Biochemist: The target is a DUF4440 domain-containing protein: MPISRRTILAAGASSVVTAAASASVQDDPAIEKAIAELVQRSQEANAALLRSDVDRYRELITLAEDFTLMSPFGGRPSRGTEITDETWDAMRRFFRNGTLRQEVVQAYGSAEMVVLAVIEHGHGEVGSLPGQDWPLRVTLVYRRKGADWHLAHRHADPLARGISLKEAALLANGPR

The starting minibinder is: MSKGLTKKQYKKFVRLAREEGLSKKEAEELIAKLQKYVSKHYGDEVIYSQFLFLFLFFPVEALIDLAE

A model of the two together, with the target as the first chain:
Amino acid sequence: MPISRRTILAAGASSVVTAAASASVQDDPAIEKAIAELVQRSQEANAALLRSDVDRYRELITLAEDFTLMSPFGGRPSRGTEITDETWDAMRRFFRNGTLRQEVVQAYGSAEMVVLAVIEHGHGEVGSLPGQDWPLRVTLVYRRKGADWHLAHRHADPLARGISLKEAALLANGPR
Amino acid sequence: MSKGLTKKQYKKFVRLAREEGLSKKEAEELIAKLQKYVSKHYGDEVIYSQFLFLFLFFPVEALIDLAE
Repeated sequence: MPISRRTILAAGASSVVTAAASASVQDDPAIEKAIAELVQRSQEANAALLRSDVDRYRELITLAEDFTLMSPFGGRPSRGTEITDETWDAMRRFFRNGTLRQEVVQAYGSAEMVVLAVIEHGHGEVGSLPGQDWPLRVTLVYRRKGADWHLAHRHADPLARGISLKEAALLANGPR
Repeated sequence: MSKGLTKKQYKKFVRLAREEGLSKKEAEELIAKLQKYVSKHYGDEVIYSQFLFLFLFFPVEALIDLAE
């Protein structure tokens, strides 16, 4: 039962014992606080987008200079450098009357990067479609920029419910 | 009467659609249908800005479906 131990220096009575308290970057209270803030920020920002509040989204989310989006519709990745004020205005018209509940599956953090794996339980009017559910699996990548965090990457897919192996094969191969 | 896009803008979106694999004819048909869609739902004055958004975030397969 007893575990074999290497020698550990034990100080005598009244000596000050210095124990190395090591906090990994993951256990750093500042990183845990950043994760909590980014979880709340992403919930509020993406909910704002679904209700047409693009101004609130832009207050909360700064896109990194090299931002990329892998859209839930597939196709080529989009780049943040292509998003203009006109694009933001068009986005305001495209989403209406929506709500969002973000379910955090896992968060990962370091001094320089935070990654959120979430399920977005969205509901709303998108384009000309009537109000309906939009469950998405989402990965958000935030990178530190000075005192701020910038969104560097979003990847989303509409597969929260799952699909069969045959359906996945059809999607992966496309009609070309 | 304008088609809602300038000649330069129209050529831009035809090129983008063709880069995704559409023929010239298919690309022009898509753009015409999308102009009708945007005009109907949002108005003629926002056709260009709505096209920028649509072509940035949606592949042509999704745009074809949207325009039907």

Structural biologist: All structures and binding changes here are computed predictions, not measurements.

Biochemist: Binder Phe53 to Ile with Phe57 to Gln: keep or toss?

Structural biologist: Toss; predicted binding worsens sharply. Both phenylalanines sit in the binder's third helix and touch target Thr87 and Met91, with Phe57 also reaching target Leu69 and Ile83. The mutant cannot be placed reliably. Lost hydrophobic burial is plausible, but the pair doesn't reveal which substitution matters.

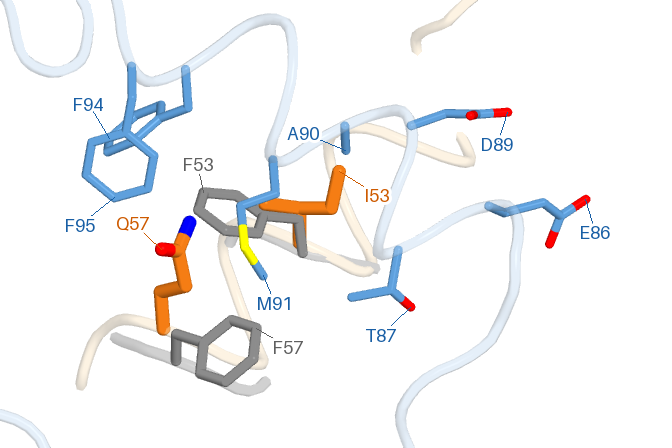
Phe53 to Ile and Phe57 to Gln, overlaid on the earlier pose near target Met91 and Phe94, with old side chains gray, new ones orange and target residues blue. Dashes in these pictures mark polar contacts in a single prediction; only those that persist from model to model count as bonds in the text.

Biochemist: Is binding lost with Phe58 to Gln?

Structural biologist: Yes, modelled binding declines steeply, leaving no trustworthy pose. This binder loop residue lies against target Phe73 and Phe94, and a polar amide probably makes a poor partner for those rings.

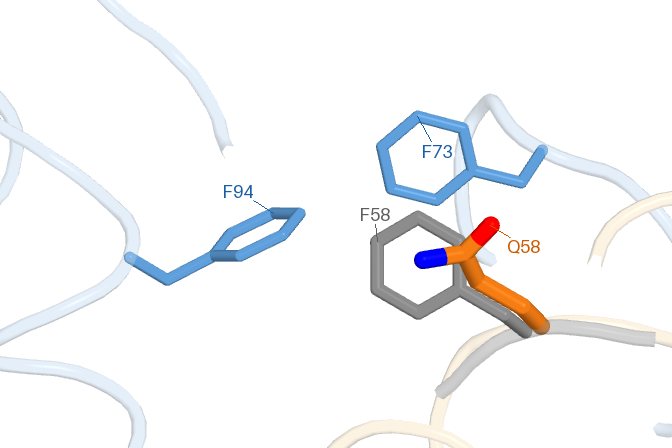
Phe58 to Gln beside target Phe73 and Phe94.

Biochemist: Does Glu19 to Asp compromise binding relative to the incumbent, the best design so far?

Structural biologist: No, it's predicted to match it. This first-helix position keeps its negative charge and has no lasting target contact either way. The starting design stays.

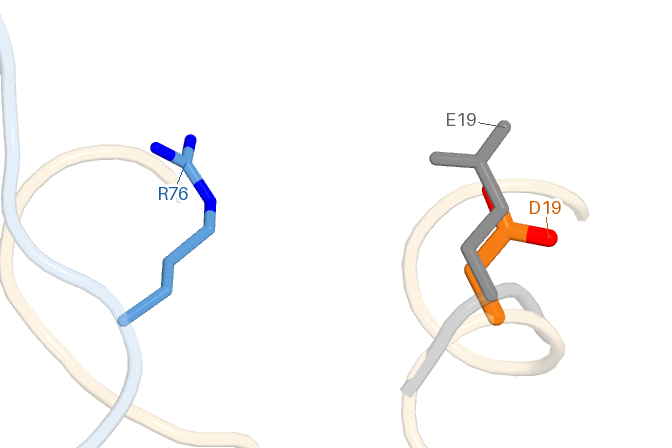
Glu19 to Asp, shown with target Arg76.

Biochemist: I'm curious whether Tyr42 to Phe leaves the target bound more firmly.

Structural biologist: Yes, more firmly in the prediction, so this becomes the incumbent. In the binder's second helix, tyrosine rests against target Arg93; phenylalanine also reaches target Phe94 and Gly127. Shedding the hydroxyl may let the ring settle into less polar surroundings. Binder Tyr37 also gains a hydrogen bond to target Ser128.

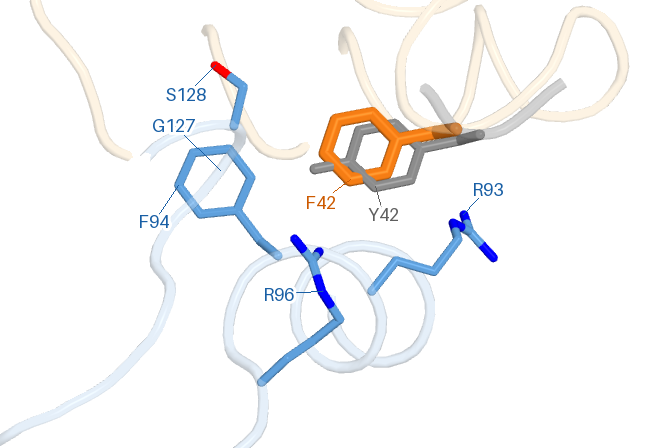
Tyr42 to Phe near target Arg93, Phe94 and Gly127.

Biochemist: Leu66 to Pro: keep or toss?

Structural biologist: Toss; computed binding is far weaker. Neither residue steadily touches the target, yet binder Pro59 loses contact with target Phe73. Proline lacks the backbone hydrogen that helices rely on, so it may distort the fourth helix and disturb the interface indirectly.

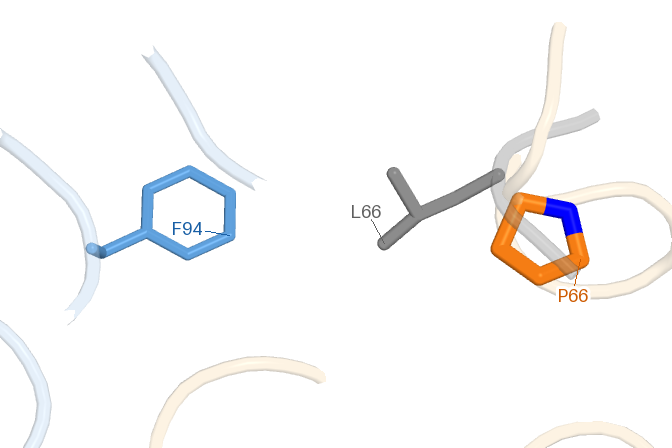
Leu66 to Pro, shown with target Phe94.

Biochemist: Is binding lost with Gln50 to Met plus Phe57 to Leu?

Structural biologist: No, a gain is predicted, and both third-helix substitutions carry forward. Met50 stays against target Ala90 but gives up glutamine's hydrogen bonds to that residue's backbone and to target Arg93. Leu57 keeps the backbone hydrogen bond to target Ser71, while its packing shifts from the target patch around Leu69, Ile83 and Met91 to Phe73 and Phe94. A better nonpolar fit may outweigh the lost bonds, though neither substitution can be credited alone.

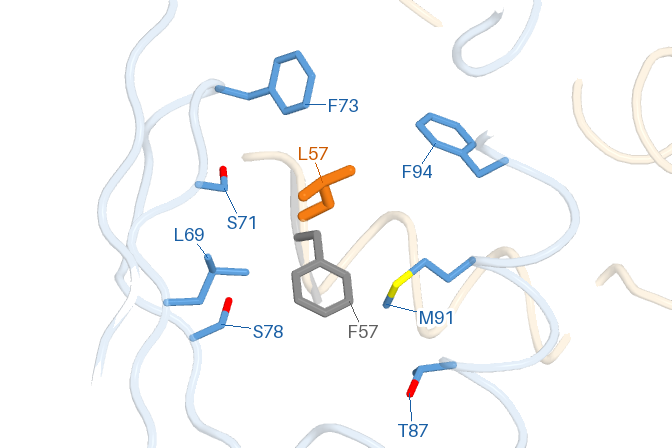
Phe57 to Leu among target Leu69, Ser71, Phe73 and Phe94.

Biochemist: Does Phe42 to Lys with Leu57 to Ile compromise binding?

Structural biologist: Yes, severely in the prediction, with no dependable placement of the binder. Lysine puts a positive charge where a ring lay against target Arg93, and isoleucine's branching near the backbone might fit target Phe73 and Phe94 poorly. Either could be responsible.

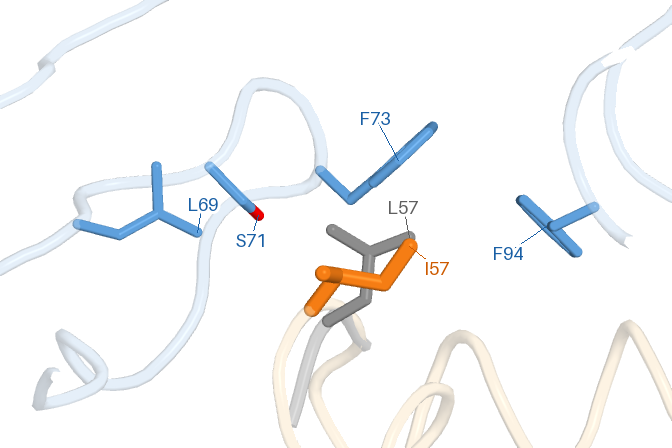
Leu57 to Ile near target Ser71, Phe73 and Phe94.

Biochemist: Would Val46 to Lys with Leu57 to Trp hold the target more firmly than the incumbent does?

Structural biologist: No, it's modelled as holding far less firmly. In the binder's loop, Lys46 keeps valine's contact with target Arg93 and forms a salt bridge with target Asp89, but brings like charge close to that arginine. Trp57 spreads onto target Leu69, Pro72 and Phe95 while leaving Phe94. Repulsion, excess bulk or both may outweigh the added contacts.

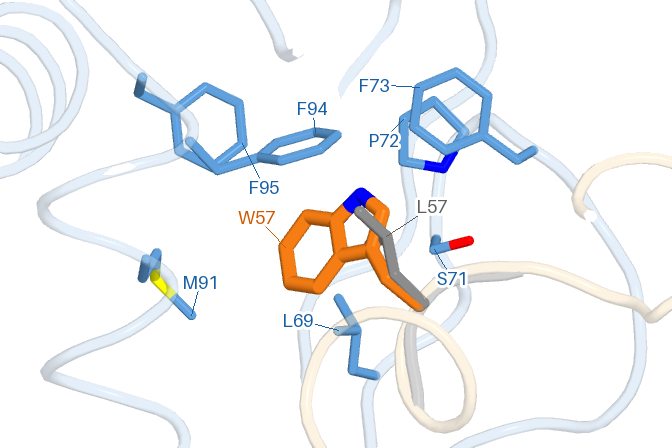
Leu57 to Trp among target Leu69, Pro72, Phe73 and Phe95.

Biochemist: Met50 to Ile: keep or toss?

Structural biologist: Toss; predicted binding worsens. Both side chains touch target Ala90, and binder Tyr48 even gains contact with target Glu86, so the contacts don't explain it. Perhaps flexible methionine adapts better than a branched side chain.

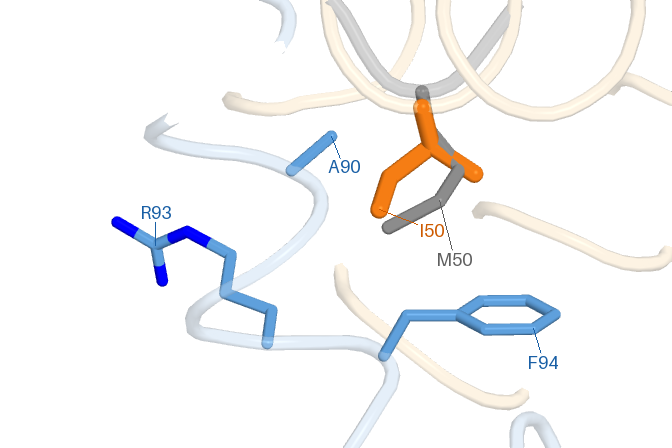
Met50 to Ile near target Ala90, Arg93 and Phe94.

Biochemist: Is binding lost with Glu45 to Asp?

Structural biologist: No, it's predicted to be preserved. This loop position goes from having no stable partner to a salt bridge with target Arg93, and binder Phe42 adds a backbone hydrogen bond to the same arginine. The cost of stripping water from charges may cancel the benefit. The incumbent keeps Glu45.

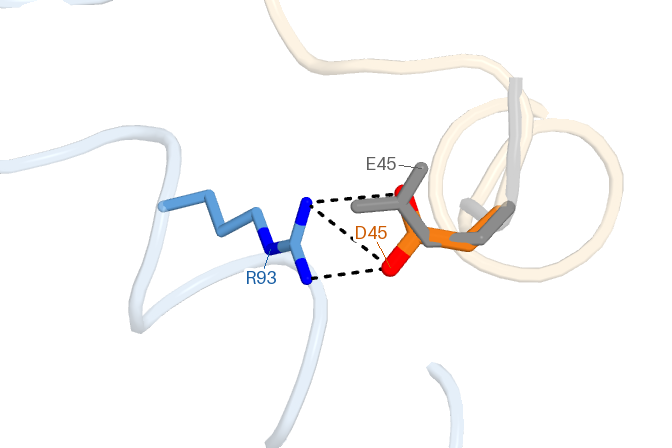
Glu45 to Asp beside target Arg93.

Biochemist: Does Phe53 to Ile alone compromise binding?

Structural biologist: No, computed binding matches the incumbent, which stays. Isoleucine retains target Ala90, Met91 and Phe94 but loses Phe95. Binder Glu20 and Phe55 pick up target Arg76, and binder Leu52 reaches target Thr87; meanwhile binder Phe42 and Met50 lose target Phe94 and Ala90, respectively. These shifts may balance. This points toward Gln57 as the first mutant's problem, although the background differs.

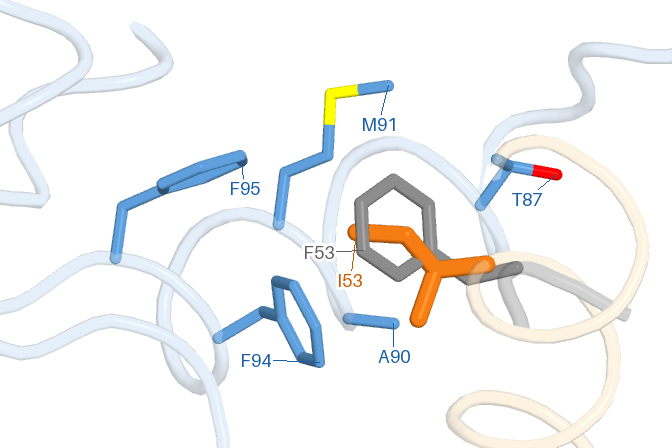
Phe53 to Ile among target Ala90, Met91, Phe94 and Phe95.

Biochemist: I wonder whether Val46 to Glu with Phe53 to Tyr gives a firmer hold.

Structural biologist: No, a looser one is predicted. Glu46 adds a salt bridge with target Arg93 and Tyr53 keeps phenylalanine's partners, but binder Pro59 loses target Phe73. A hydroxyl may be unwelcome in the nonpolar patch around target Met91, though the pairing leaves the cause open.

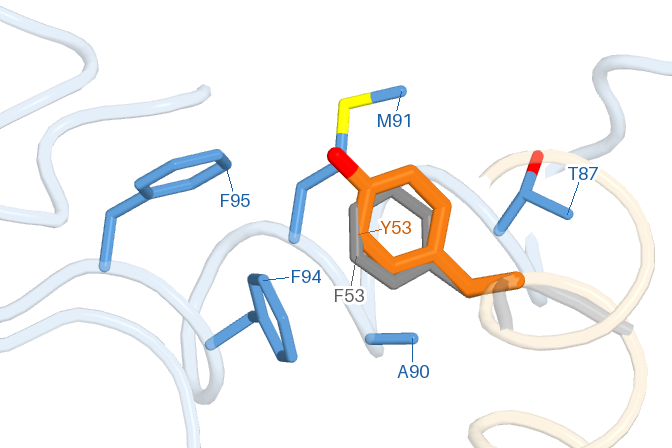
Phe53 to Tyr near target Ala90, Met91, Phe94 and Phe95.

Biochemist: Phe53 to Val: keep or toss?

Structural biologist: Keep; modelled binding improves, making this the incumbent. Valine trades target Phe95 for Thr87 while retaining Ala90, Met91 and Phe94. Binder Met50 now reaches target Phe94, binder Leu52 meets target Thr87, and binder Glu20 forms a salt bridge with target Arg76. The smaller side chain may let the helix sit closer without the losses that accompany isoleucine.

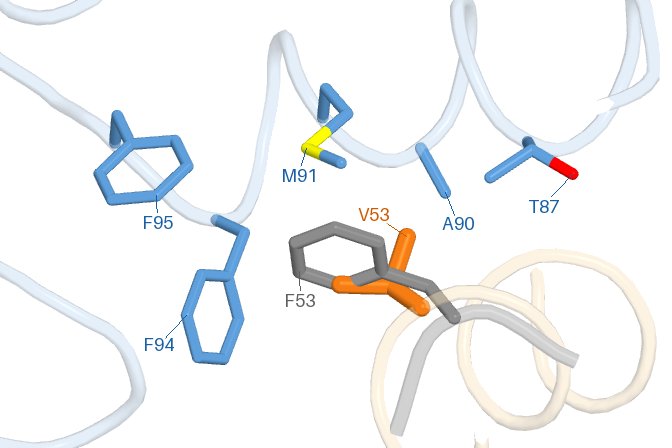
Phe53 to Val among target Thr87, Ala90, Met91 and Phe94.

Biochemist: Is binding lost with Leu52 to Ala?

Structural biologist: Yes, predicted binding declines. This third-helix leucine spans target Glu86 and Thr87, whereas alanine reaches only Thr87. Binder Leu56 and Glu61 also lose target Glu82 and Pro175, respectively. Leucine's length probably helps seat the helix.

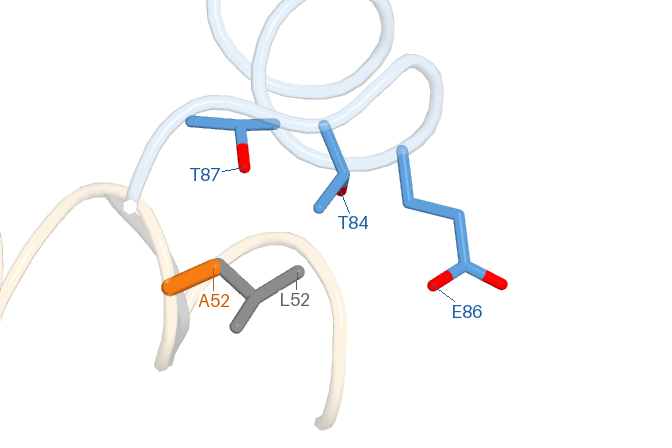
Leu52 to Ala near target Thr84, Glu86 and Thr87.

Biochemist: Does Tyr37 to Gln with Asp65 to Glu compromise binding?

Structural biologist: Yes, it's expected to. In the second helix, Tyr37 lies against target Ser128 and hydrogen-bonds to it; glutamine sustains none of that. Binder Phe42 also loses target Phe94. Position 65, in the fourth helix, has no steady partner either way, so I suspect the lost tyrosine, though this mutant can't establish that.

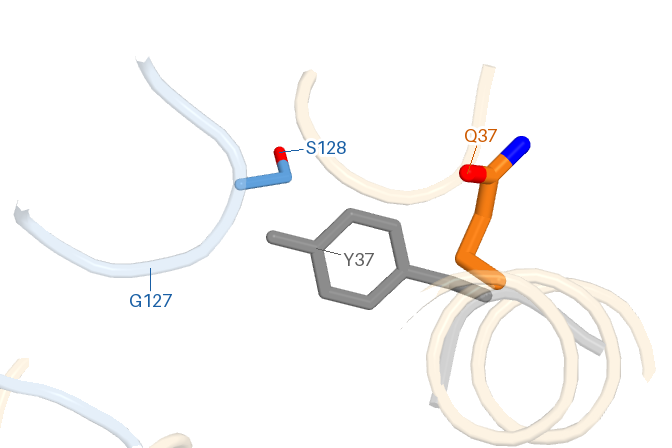
Tyr37 to Gln beside target Gly127 and Ser128.

Biochemist: Would Tyr48 to Lys with Val53 to Phe leave the target more firmly bound?

Structural biologist: No, less firmly, by prediction. Lys48 gives a previously unengaged third-helix position a salt bridge with target Glu86. Phe53 touches the same residues as valine, but the contacts that binder Glu20, Met50 and Leu52 gained with valine disappear. That fits a preference for a small residue at 53, leaving lysine's own effect unknown.

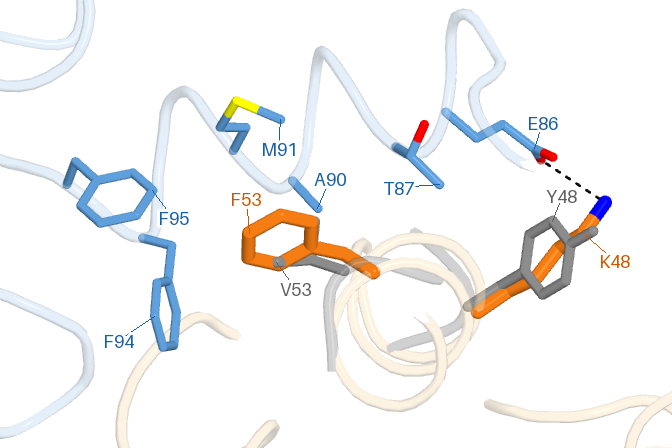
Tyr48 to Lys and Val53 to Phe near target Glu86, Thr87 and Phe94.

Biochemist: Asp65 to Glu alone: keep or toss?

Structural biologist: Either; predicted binding is essentially unaffected, so Asp65 stays. Neither acid holds onto the target, although binder Glu61 loses target Pro175. This strengthens the case that losing Tyr37 weakens the earlier double mutant.

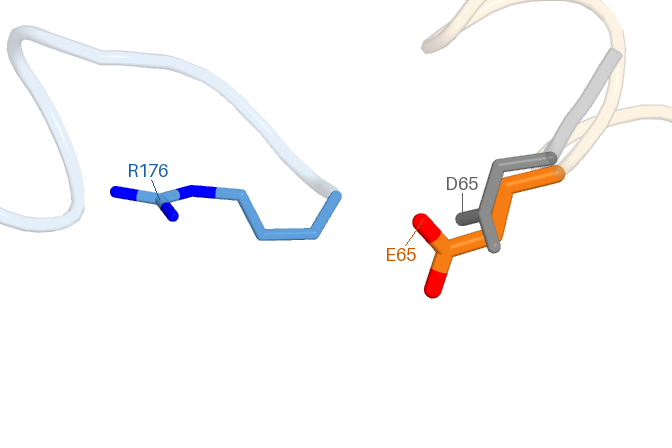
Asp65 to Glu, shown with target Arg176.

Biochemist: Is binding lost with Asp65 to Gln?

Structural biologist: No, computed binding is preserved. The neutral amide also finds no lasting partner, suggesting that charge matters little here. The incumbent stands.

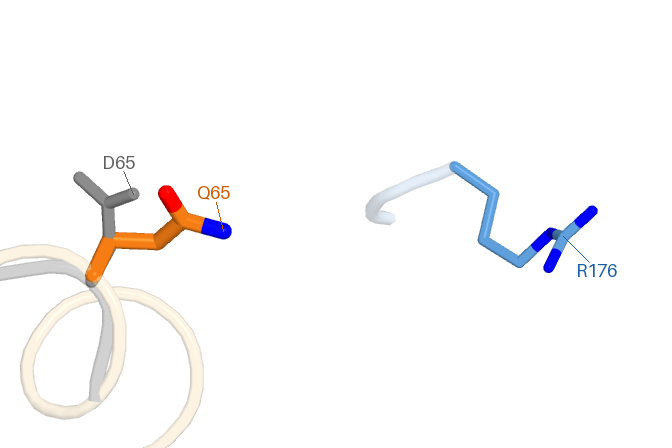
Asp65 to Gln, shown with target Arg176.

Biochemist: Which design is best overall?

Structural biologist: The one combining Tyr42 to Phe, Gln50 to Met, Phe53 to Val and Phe57 to Leu. It has a confidently modelled interface and is predicted to bind far better than the start.

Its sequence is: MSKGLTKKQYKKFVRLAREEGLSKKEAEELIAKLQKYVSKHFGDEVIYSMFLVLFLLFPVEALIDLAE

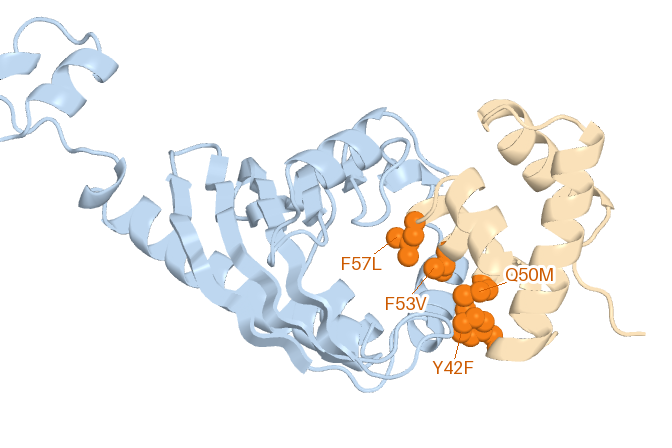
The final complex, with the target pale blue, the binder pale orange and side chains that differ from the start as orange spheres.

Biochemist: So what does this target want from a binder?

Structural biologist: The predictions favor a closely fitted hydrophobic face against target Phe73, Ala90, Met91 and Phe94. The binder supplies it through flexible Met50, small Val53, medium-sized Leu57 and aromatic Phe58, with Leu52 long enough to span target Glu86 and Thr87. Backbone hydrogen bonds from binder residues 55 to 57 engage target Arg76, Ser78 and Ser71. Alongside, the predictions favor a plain aromatic ring at binder position 42, against target Arg93 and Phe94, and a hydrogen-bonding tyrosine at 37, against target Ser128.

They argue against glutamine at binder position 58, isoleucine at 50, alanine at 52 and proline at 66, even though that last position has no steady target contact. Polar, beta-branched or very bulky residues at 57 also look risky, but that evidence comes only from double mutants. A new salt bridge is no guarantee of better predicted binding; nonpolar fit appears to matter more.